The target is an M24 family metallopeptidase from Pseudoalteromonas.

Target sequence: MLLFGTRSALPHGKPSDVQLREGDFMLVDFGAVVNGYRSDMTRTYVFKTPTKEQQHMFDTVLKAHTAALSEVCSGTECATVNDAAANIIDAGGYQKYSGKGIGHGLGLFLHEAPFITTKNNTRLNTGNVITIEPGIYIPEIGGVRIEDDILITRDGYERLTFAPKKFILE

Starting nanobody, numbered sequentially along the chain: QVQLVESGGGLVQAGGSLRLSCAASGFTVSSRSMYWYRQAPGKEREWVAAIYRFGGTTEYADSVKGRFTISRDNAKNTVYLQMNSLKPEDTAVYYCYVSYGGKYWGQGTQVTVSA

A model of the two together, with the target as the first chain:
Amino acid sequence: MLLFGTRSALPHGKPSDVQLREGDFMLVDFGAVVNGYRSDMTRTYVFKTPTKEQQHMFDTVLKAHTAALSEVCSGTECATVNDAAANIIDAGGYQKYSGKGIGHGLGLFLHEAPFITTKNNTRLNTGNVITIEPGIYIPEIGGVRIEDDILITRDGYERLTFAPKKFILE
Amino acid sequence: QVQLVESGGGLVQAGGSLRLSCAASGFTVSSRSMYWYRQAPGKEREWVAAIYRFGGTTEYADSVKGRFTISRDNAKNTVYLQMNSLKPEDTAVYYCYVSYGGKYWGQGTQVTVSA
């Protein structure tokens, strides 16, 4: 999935023939299947020069993503992981523009348990594969999402997706 | 039981420096990511700085980056916020925060920066 400009705020947006313009957000969401295992990754870029607001949105999401990962290990409640990201998004002033959660389980299905939400007090287990995908979506401006797949380990996680989190495309 | 106690606030002139302390009990500060927040009068509480449990990587809000430094001393089970080049806009109550099965906030310490 590739969305430009204000369409990047559409979680279900379809590709269109809209031309890329300088300063547009570009949201790229793609996955692969290898030996029946699914992956899911999102990166968000801006074409050339971001506005200050776009930069703040991106920086906030990146910081939220890092905060969520810092809480991950076997035994951590899903709500704790969600809330680490949500607190950063809220502090950035974007609380009403975030998604319902920041991740989900990944395996034979693209979206499966556990769901990483503020209300979910179930614990992560070693061997779970989950997404961490905080986002900010503002209809008038666009959206930012940064998503990685991670494997839960006893003492932390192993990242399964490695595309750079570069913001600006030339 | 998890407790966080901030100290080190006070009155300081613009351009000055202050070091806040967050003494933790009921858990080891190196085992969790630790955060500083602040709340100015009439404003919502805002995130200021983080020090993450994995590798001690730090992150800062844009408004304080380059001026504030978060650190921890594992032997004292304490997290610090070194605040340099202070501005009147930094005037707020500063809170230490941790998630440890629940959300835990200290009582806060007042920082007042005079023009």

All structures here are computed, and every effect on binding is a prediction drawn from them rather than a measurement.

## Step 1: Y35G

Once the Y35G variant is adopted, the binder is predicted to bind the target much more loosely. Y35, in CDR1, hydrogen-bonds to E71 on a target helix, whereas the variant cannot be placed reliably. Glycine removes both the hydroxyl and the ring, so either may matter. The starting design remains the running best.

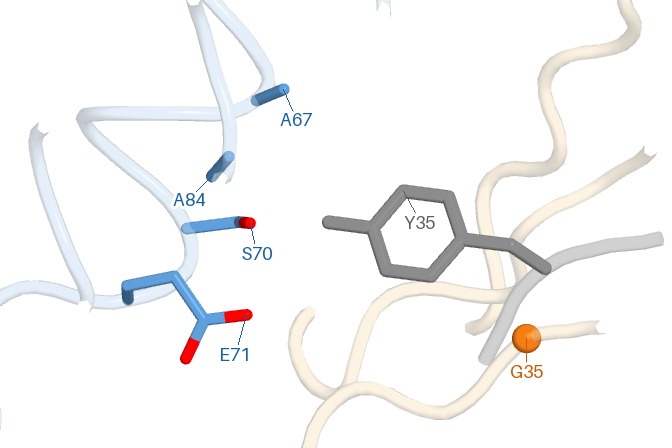
Y35G near target A67, S70, E71 and A84, with the old side chain gray, the new one orange and target residues blue. In every panel, a dashed line is a polar contact in that particular model; the text goes by what most predictions agree on, which may be fewer bonds.

## Step 2: Y52V

Should Y52V be made, recognition of the target is expected to deteriorate sharply. Y52, in CDR2, rests against target T66, A67 and S70. Valine leaves the binding mode uncertain, probably because it is too short to cover this helical surface, and is not kept.

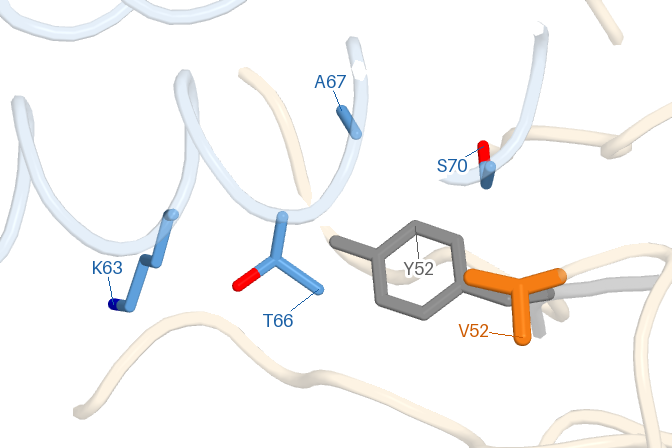
Y52V beside target K63, T66, A67 and S70.

## Step 3: S99T

In this binder, S99T reduces predicted binding. S99, in CDR3, only grazes target E71 and T80, yet an added methyl group leaves no dependable model of the complex. Such light contacts do not explain the loss, and serine stays.

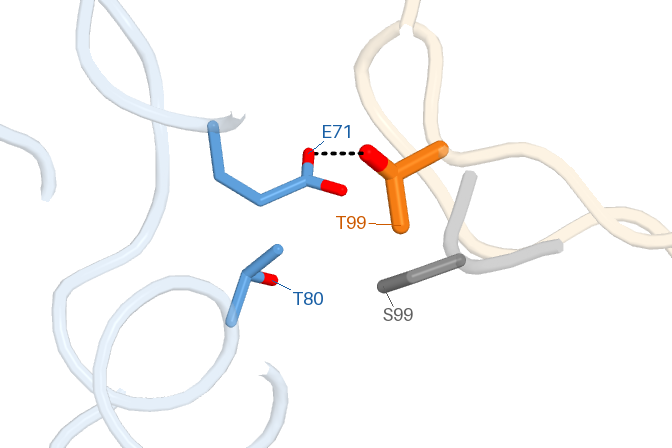
S99T near target E71 and T80.

## Step 4: Y52D

With Y52D in place, the binder is predicted to hold the target far more weakly. The tyrosine's packing against target T66, A67 and S70 gives way to an unresolved arrangement. A short, charged side chain is presumably a poor substitute for a broad ring, and the substitution is dropped.

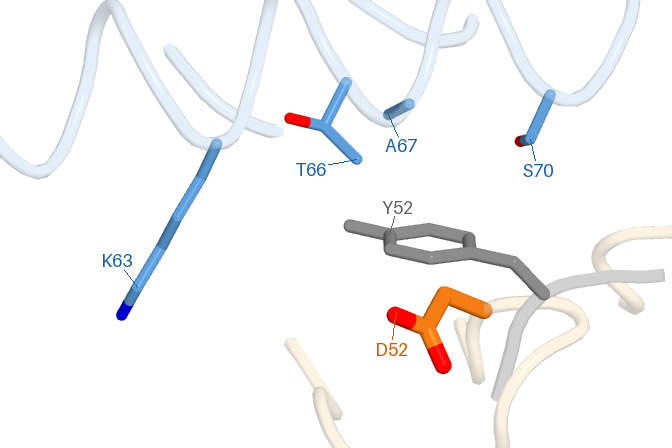
Y52D beside target K63, T66, A67 and S70.

## Step 5: S33Q

Should S33Q be made, modelled recognition deteriorates severely. S33, in CDR1, hydrogen-bonds to target S70. Glutamine can also form such bonds, but no clear docking emerges, suggesting that its length is unsuitable so close to the helix. S33 is retained.

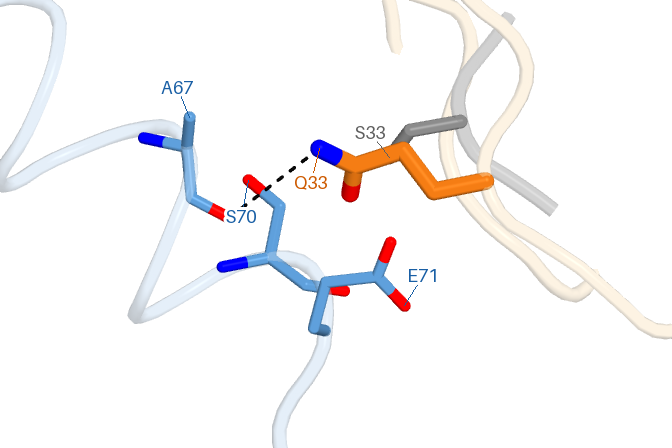
S33Q near target A67, S70 and E71.

## Step 6: S99D

In this binder, S99D leaves predicted binding essentially unaltered. Where serine brushes target E71 and T80, aspartate hydrogen-bonds to T80 and lies against it, but also approaches the negatively charged target D83. Repulsion may cancel the gain, and the running best is unchanged.

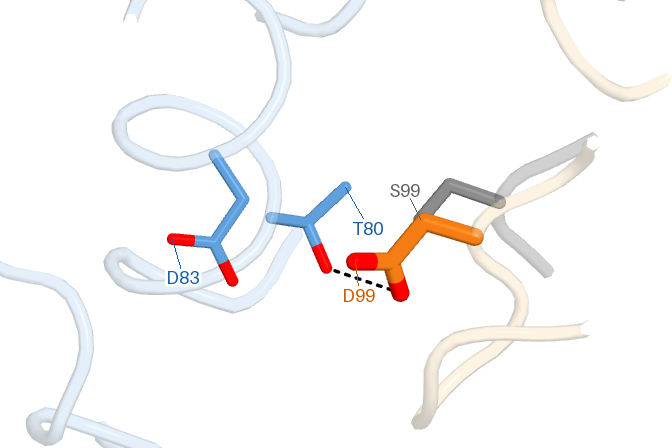
S99D with target T80 and D83.

## Step 7: R53K

Once R53K is introduced, the binder is expected to bind more loosely. R53, in CDR2, hydrogen-bonds to the backbone of target S70, E71 and V72, where the helix runs into a loop, and leans on E71. Lysine preserves the charge but gives an uncertain complex, perhaps because it lacks arginine's spread of hydrogen-bond donors. Arginine stays.

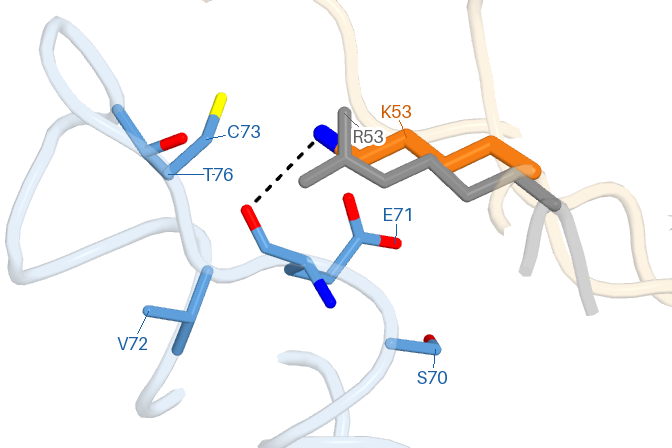
R53K near target S70, E71, V72 and C73.

## Step 8: Y52N

Should Y52N be made, predicted recognition falls steeply. The ring that covers target T66, A67 and S70 is gone, and the binder finds no reliable placement. Since neutral asparagine fares much like aspartate and valine, lost surface seems a likelier cause than charge. It is not carried forward.

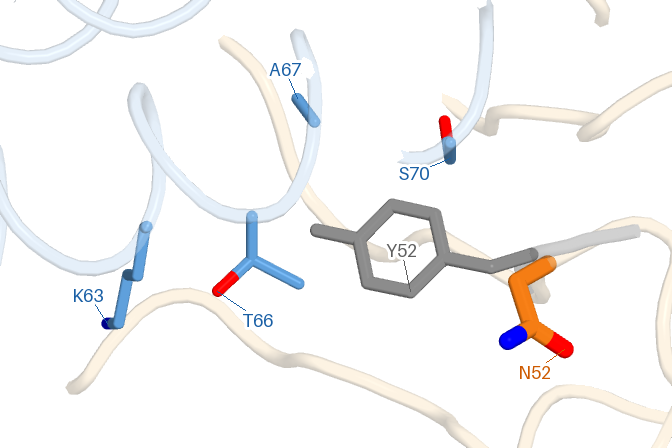
Y52N laid onto the earlier design's pose, beside target K63, T66, A67 and S70.

## Step 9: S99W

In this binder, S99W greatly reduces computed binding. Serine's faint contact with target E71 and T80 is replaced by an ill-defined complex. The indole may crowd the site, although bulk is unlikely to be the whole story when threonine also loses ground. The substitution is discarded.

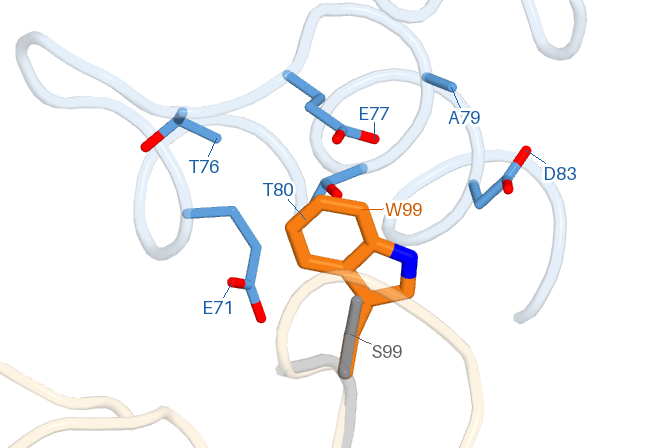
S99W laid onto the earlier design's pose, near target E71, E77, T80 and D83.

## Step 10: Y52W

With Y52W adopted, the binder is predicted to bind more loosely, though it loses less than with the smaller replacements. Tryptophan's position on target T66, A67 and S70 cannot be established. An aromatic face may partly stand in for tyrosine while fitting less well, so Y52 remains.

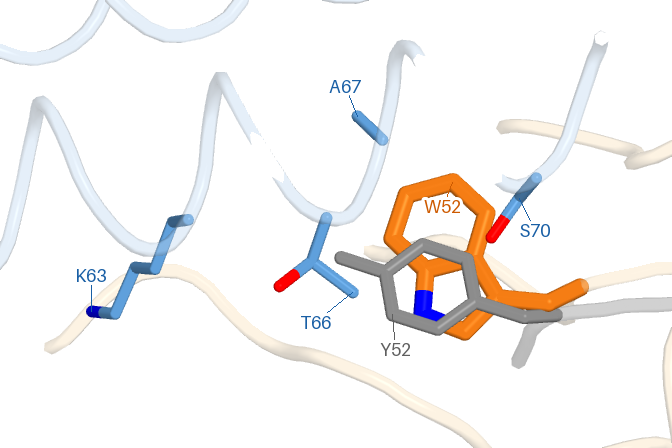
Y52W beside target K63, T66, A67 and S70.

## Step 11: S33Y

Should S33Y be made, recognition is predicted to deteriorate greatly. Tyrosine carries its hydroxyl much farther out than the serine that bonds to target S70, and the docking becomes doubtful. As with glutamine, lack of room is a plausible cause, and serine is kept.

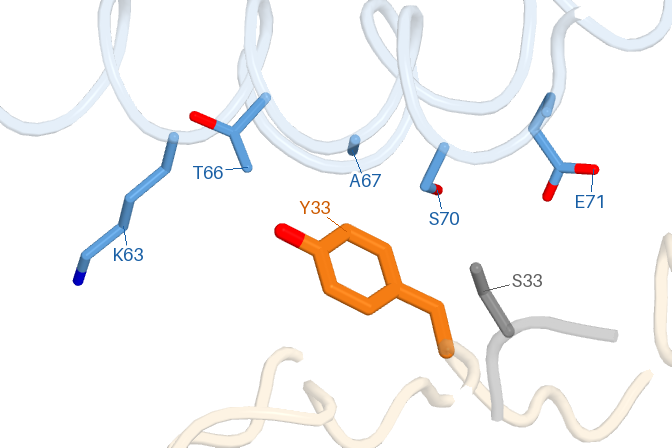
S33Y near target T66, A67, S70 and E71.

## Step 12: R32K

In this binder, R32K reduces expected binding. R32, in CDR1, has no persistent contact with the target in the running best, yet the lysine variant lacks a trustworthy placement. The contacts offer no explanation, and arginine is retained.

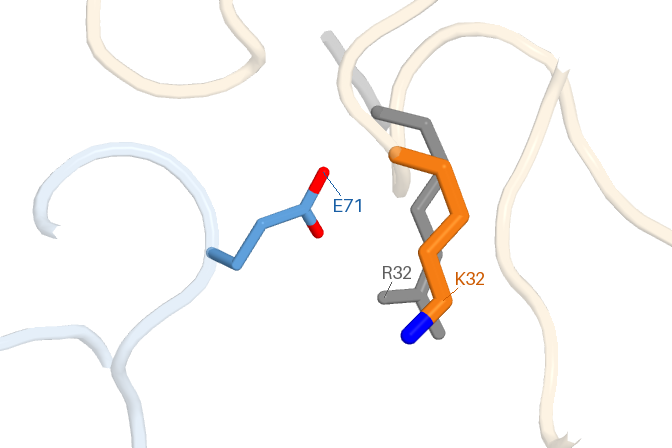
R32K near target E71.

## Step 13: S33K

Once S33K is adopted, the binder is predicted to bind far more loosely. The short hydrogen-bonding link to target S70 gives way to an unsettled complex, despite the acidic target E71 nearby. Amide, aromatic and basic replacements all fare badly, pointing to a need for small size. S33 stays.

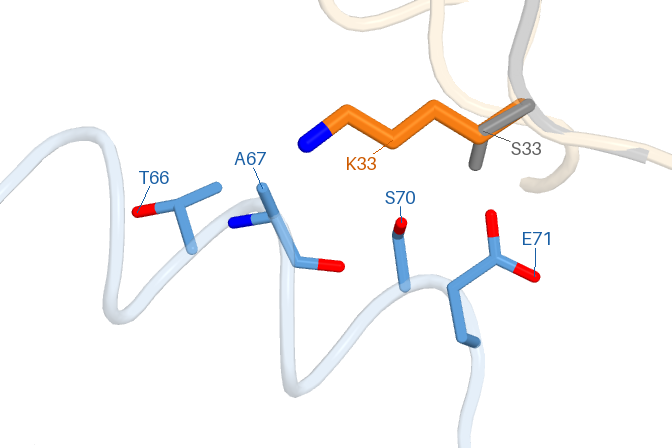
S33K laid onto the earlier design's pose, near target T66, A67, S70 and E71.

## Step 14: Y97S

Should Y97S be made, modelled recognition deteriorates. Neither tyrosine nor serine at this CDR3 position touches the target consistently, so direct contacts cannot account for the result. The ring might support the binder's own structure, and it is kept.

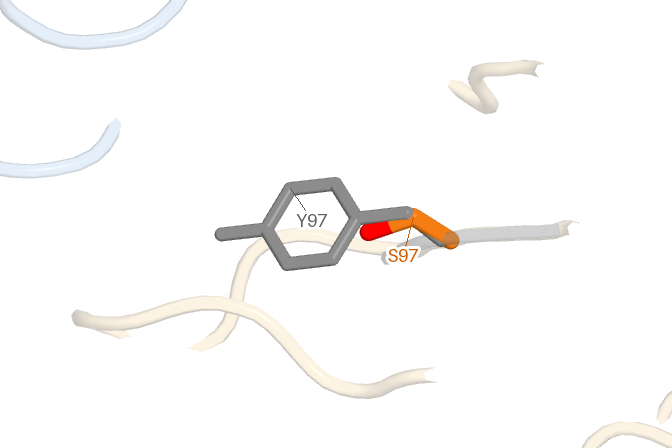
Y97S with the old binder laid onto the new pose, and no target residue close enough to be drawn.

## Step 15: S99N

In this binder, S99N sharply reduces predicted binding. Serine lightly meets target E71 and T80, while asparagine yields no credible arrangement. Aspartate is nearly the same size and is tolerated, so neither bulk nor the available contacts explain the difference. The starting design is still the running best.

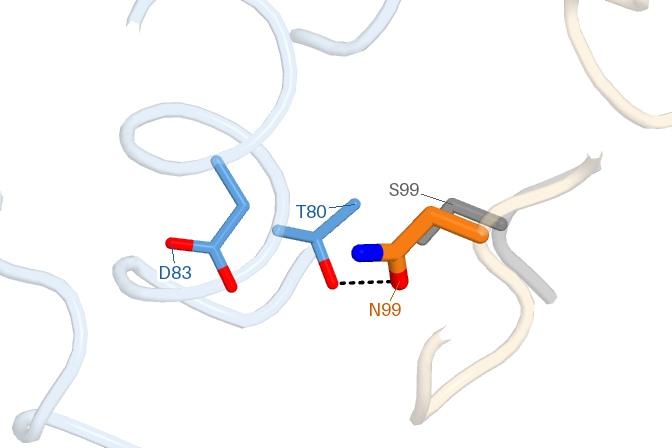
S99N near target T80 and D83.

## Step 16: F54N

Once F54N is adopted, the binder is predicted to bind more tightly. F54, in CDR2, lies against target S70, G156 and Y157, whereas asparagine merely skims target D155. Meanwhile, binder R53 gains packing against target C73. The smaller polar residue may let CDR2 settle more favorably, outweighing the lost aromatic contact. F54N becomes the running best.

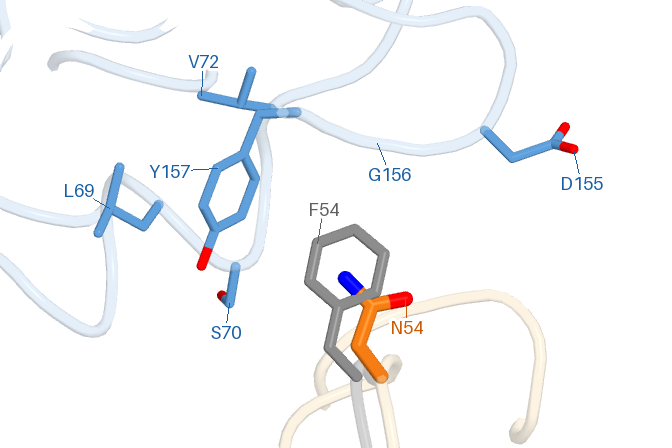
F54N near target S70, D155, G156 and Y157.

## Step 17: K103S

Should K103S be added to F54N, recognition is expected to improve. K103, in CDR3, lies against target D83 and forms a salt bridge with it, while serine instead hydrogen-bonds to target N87. Binder R32, Y35 and Y37 gain packing against target T80, A67 and A91, respectively. Target K63 loses its packing with binder E59, its hydrogen bond to the Y60 backbone and its salt bridge with D62.

The shorter side chain appears to permit a shift toward the helix bearing target T80 and N87 that is worth more than the lost salt bridges. F54N/K103S is the new running best.

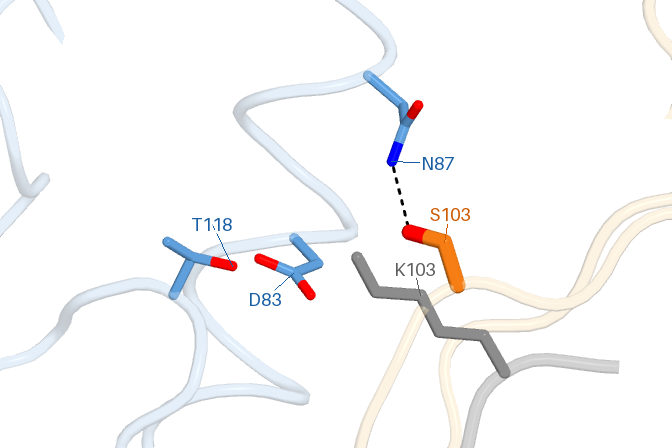
K103S with target D83, N87 and T118.

## Step 18: Y100N

In this binder, Y100N boosts predicted binding. Y100, in CDR3, makes glancing contact with target E77 and T80, and asparagine keeps only the touch on T80. Target E77 loses its hydrogen bond to the binder's G101 backbone but gains a salt bridge with binder R32. Removing the ring may make room for this charge pair, and the substitution is carried forward.

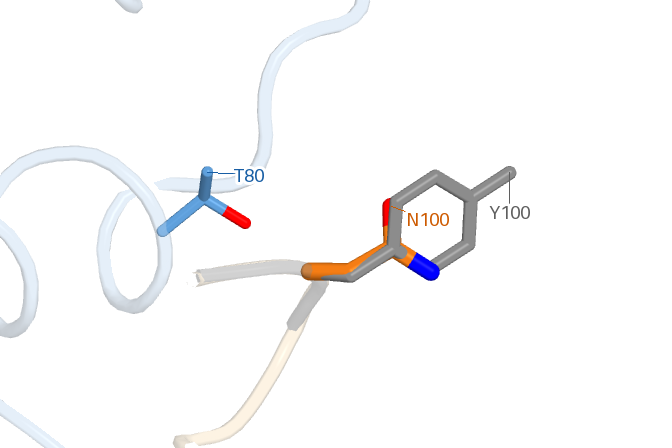
Y100N near target T80.

## The resulting design

The best design overall is F54N/Y100N/K103S, with a confidently modelled interface and far better predicted binding than the start.

Final sequence: QVQLVESGGGLVQAGGSLRLSCAASGFTVSSRSMYWYRQAPGKEREWVAAIYRNGGTTEYADSVKGRFTISRDNAKNTVYLQMNSLKPEDTAVYYCYVSNGGSYWGQGTQVTVSA

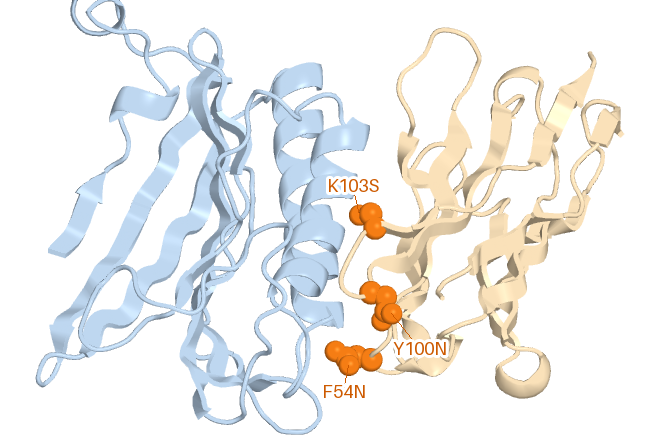
The final complex, with the target pale blue, the binder pale orange and the side chains that differ from the start as orange spheres.

## What the target favors

Along the target helix from K63 to E71, the predictions favor a small hydrogen-bonding serine at binder position 33, tyrosine at 35 to reach E71, and tyrosine at 52 to cover T66 and S70. Arginine at 53 engages the target backbone where this helix ends.

On the target stretch from E77 to A91, the final model pairs binder R32 with E77, sets S99 and the G101 backbone against T80, and bonds Y97 and S103 to N87. The framework aromatics Y37 and W47 add packing around target N87, I88 and A91, although neither is tested by substitution.

The predictions prefer smaller polar residues to the original side chains at binder positions 54, 100 and 103, even at the cost of aromatic contacts or a salt bridge. They disfavor enlarging S33, replacing Y52, stripping the ring from Y35 or Y97, and exchanging R32 or R53 for lysine. At position 99, they favor keeping serine, with aspartate the only tested alternative that holds level.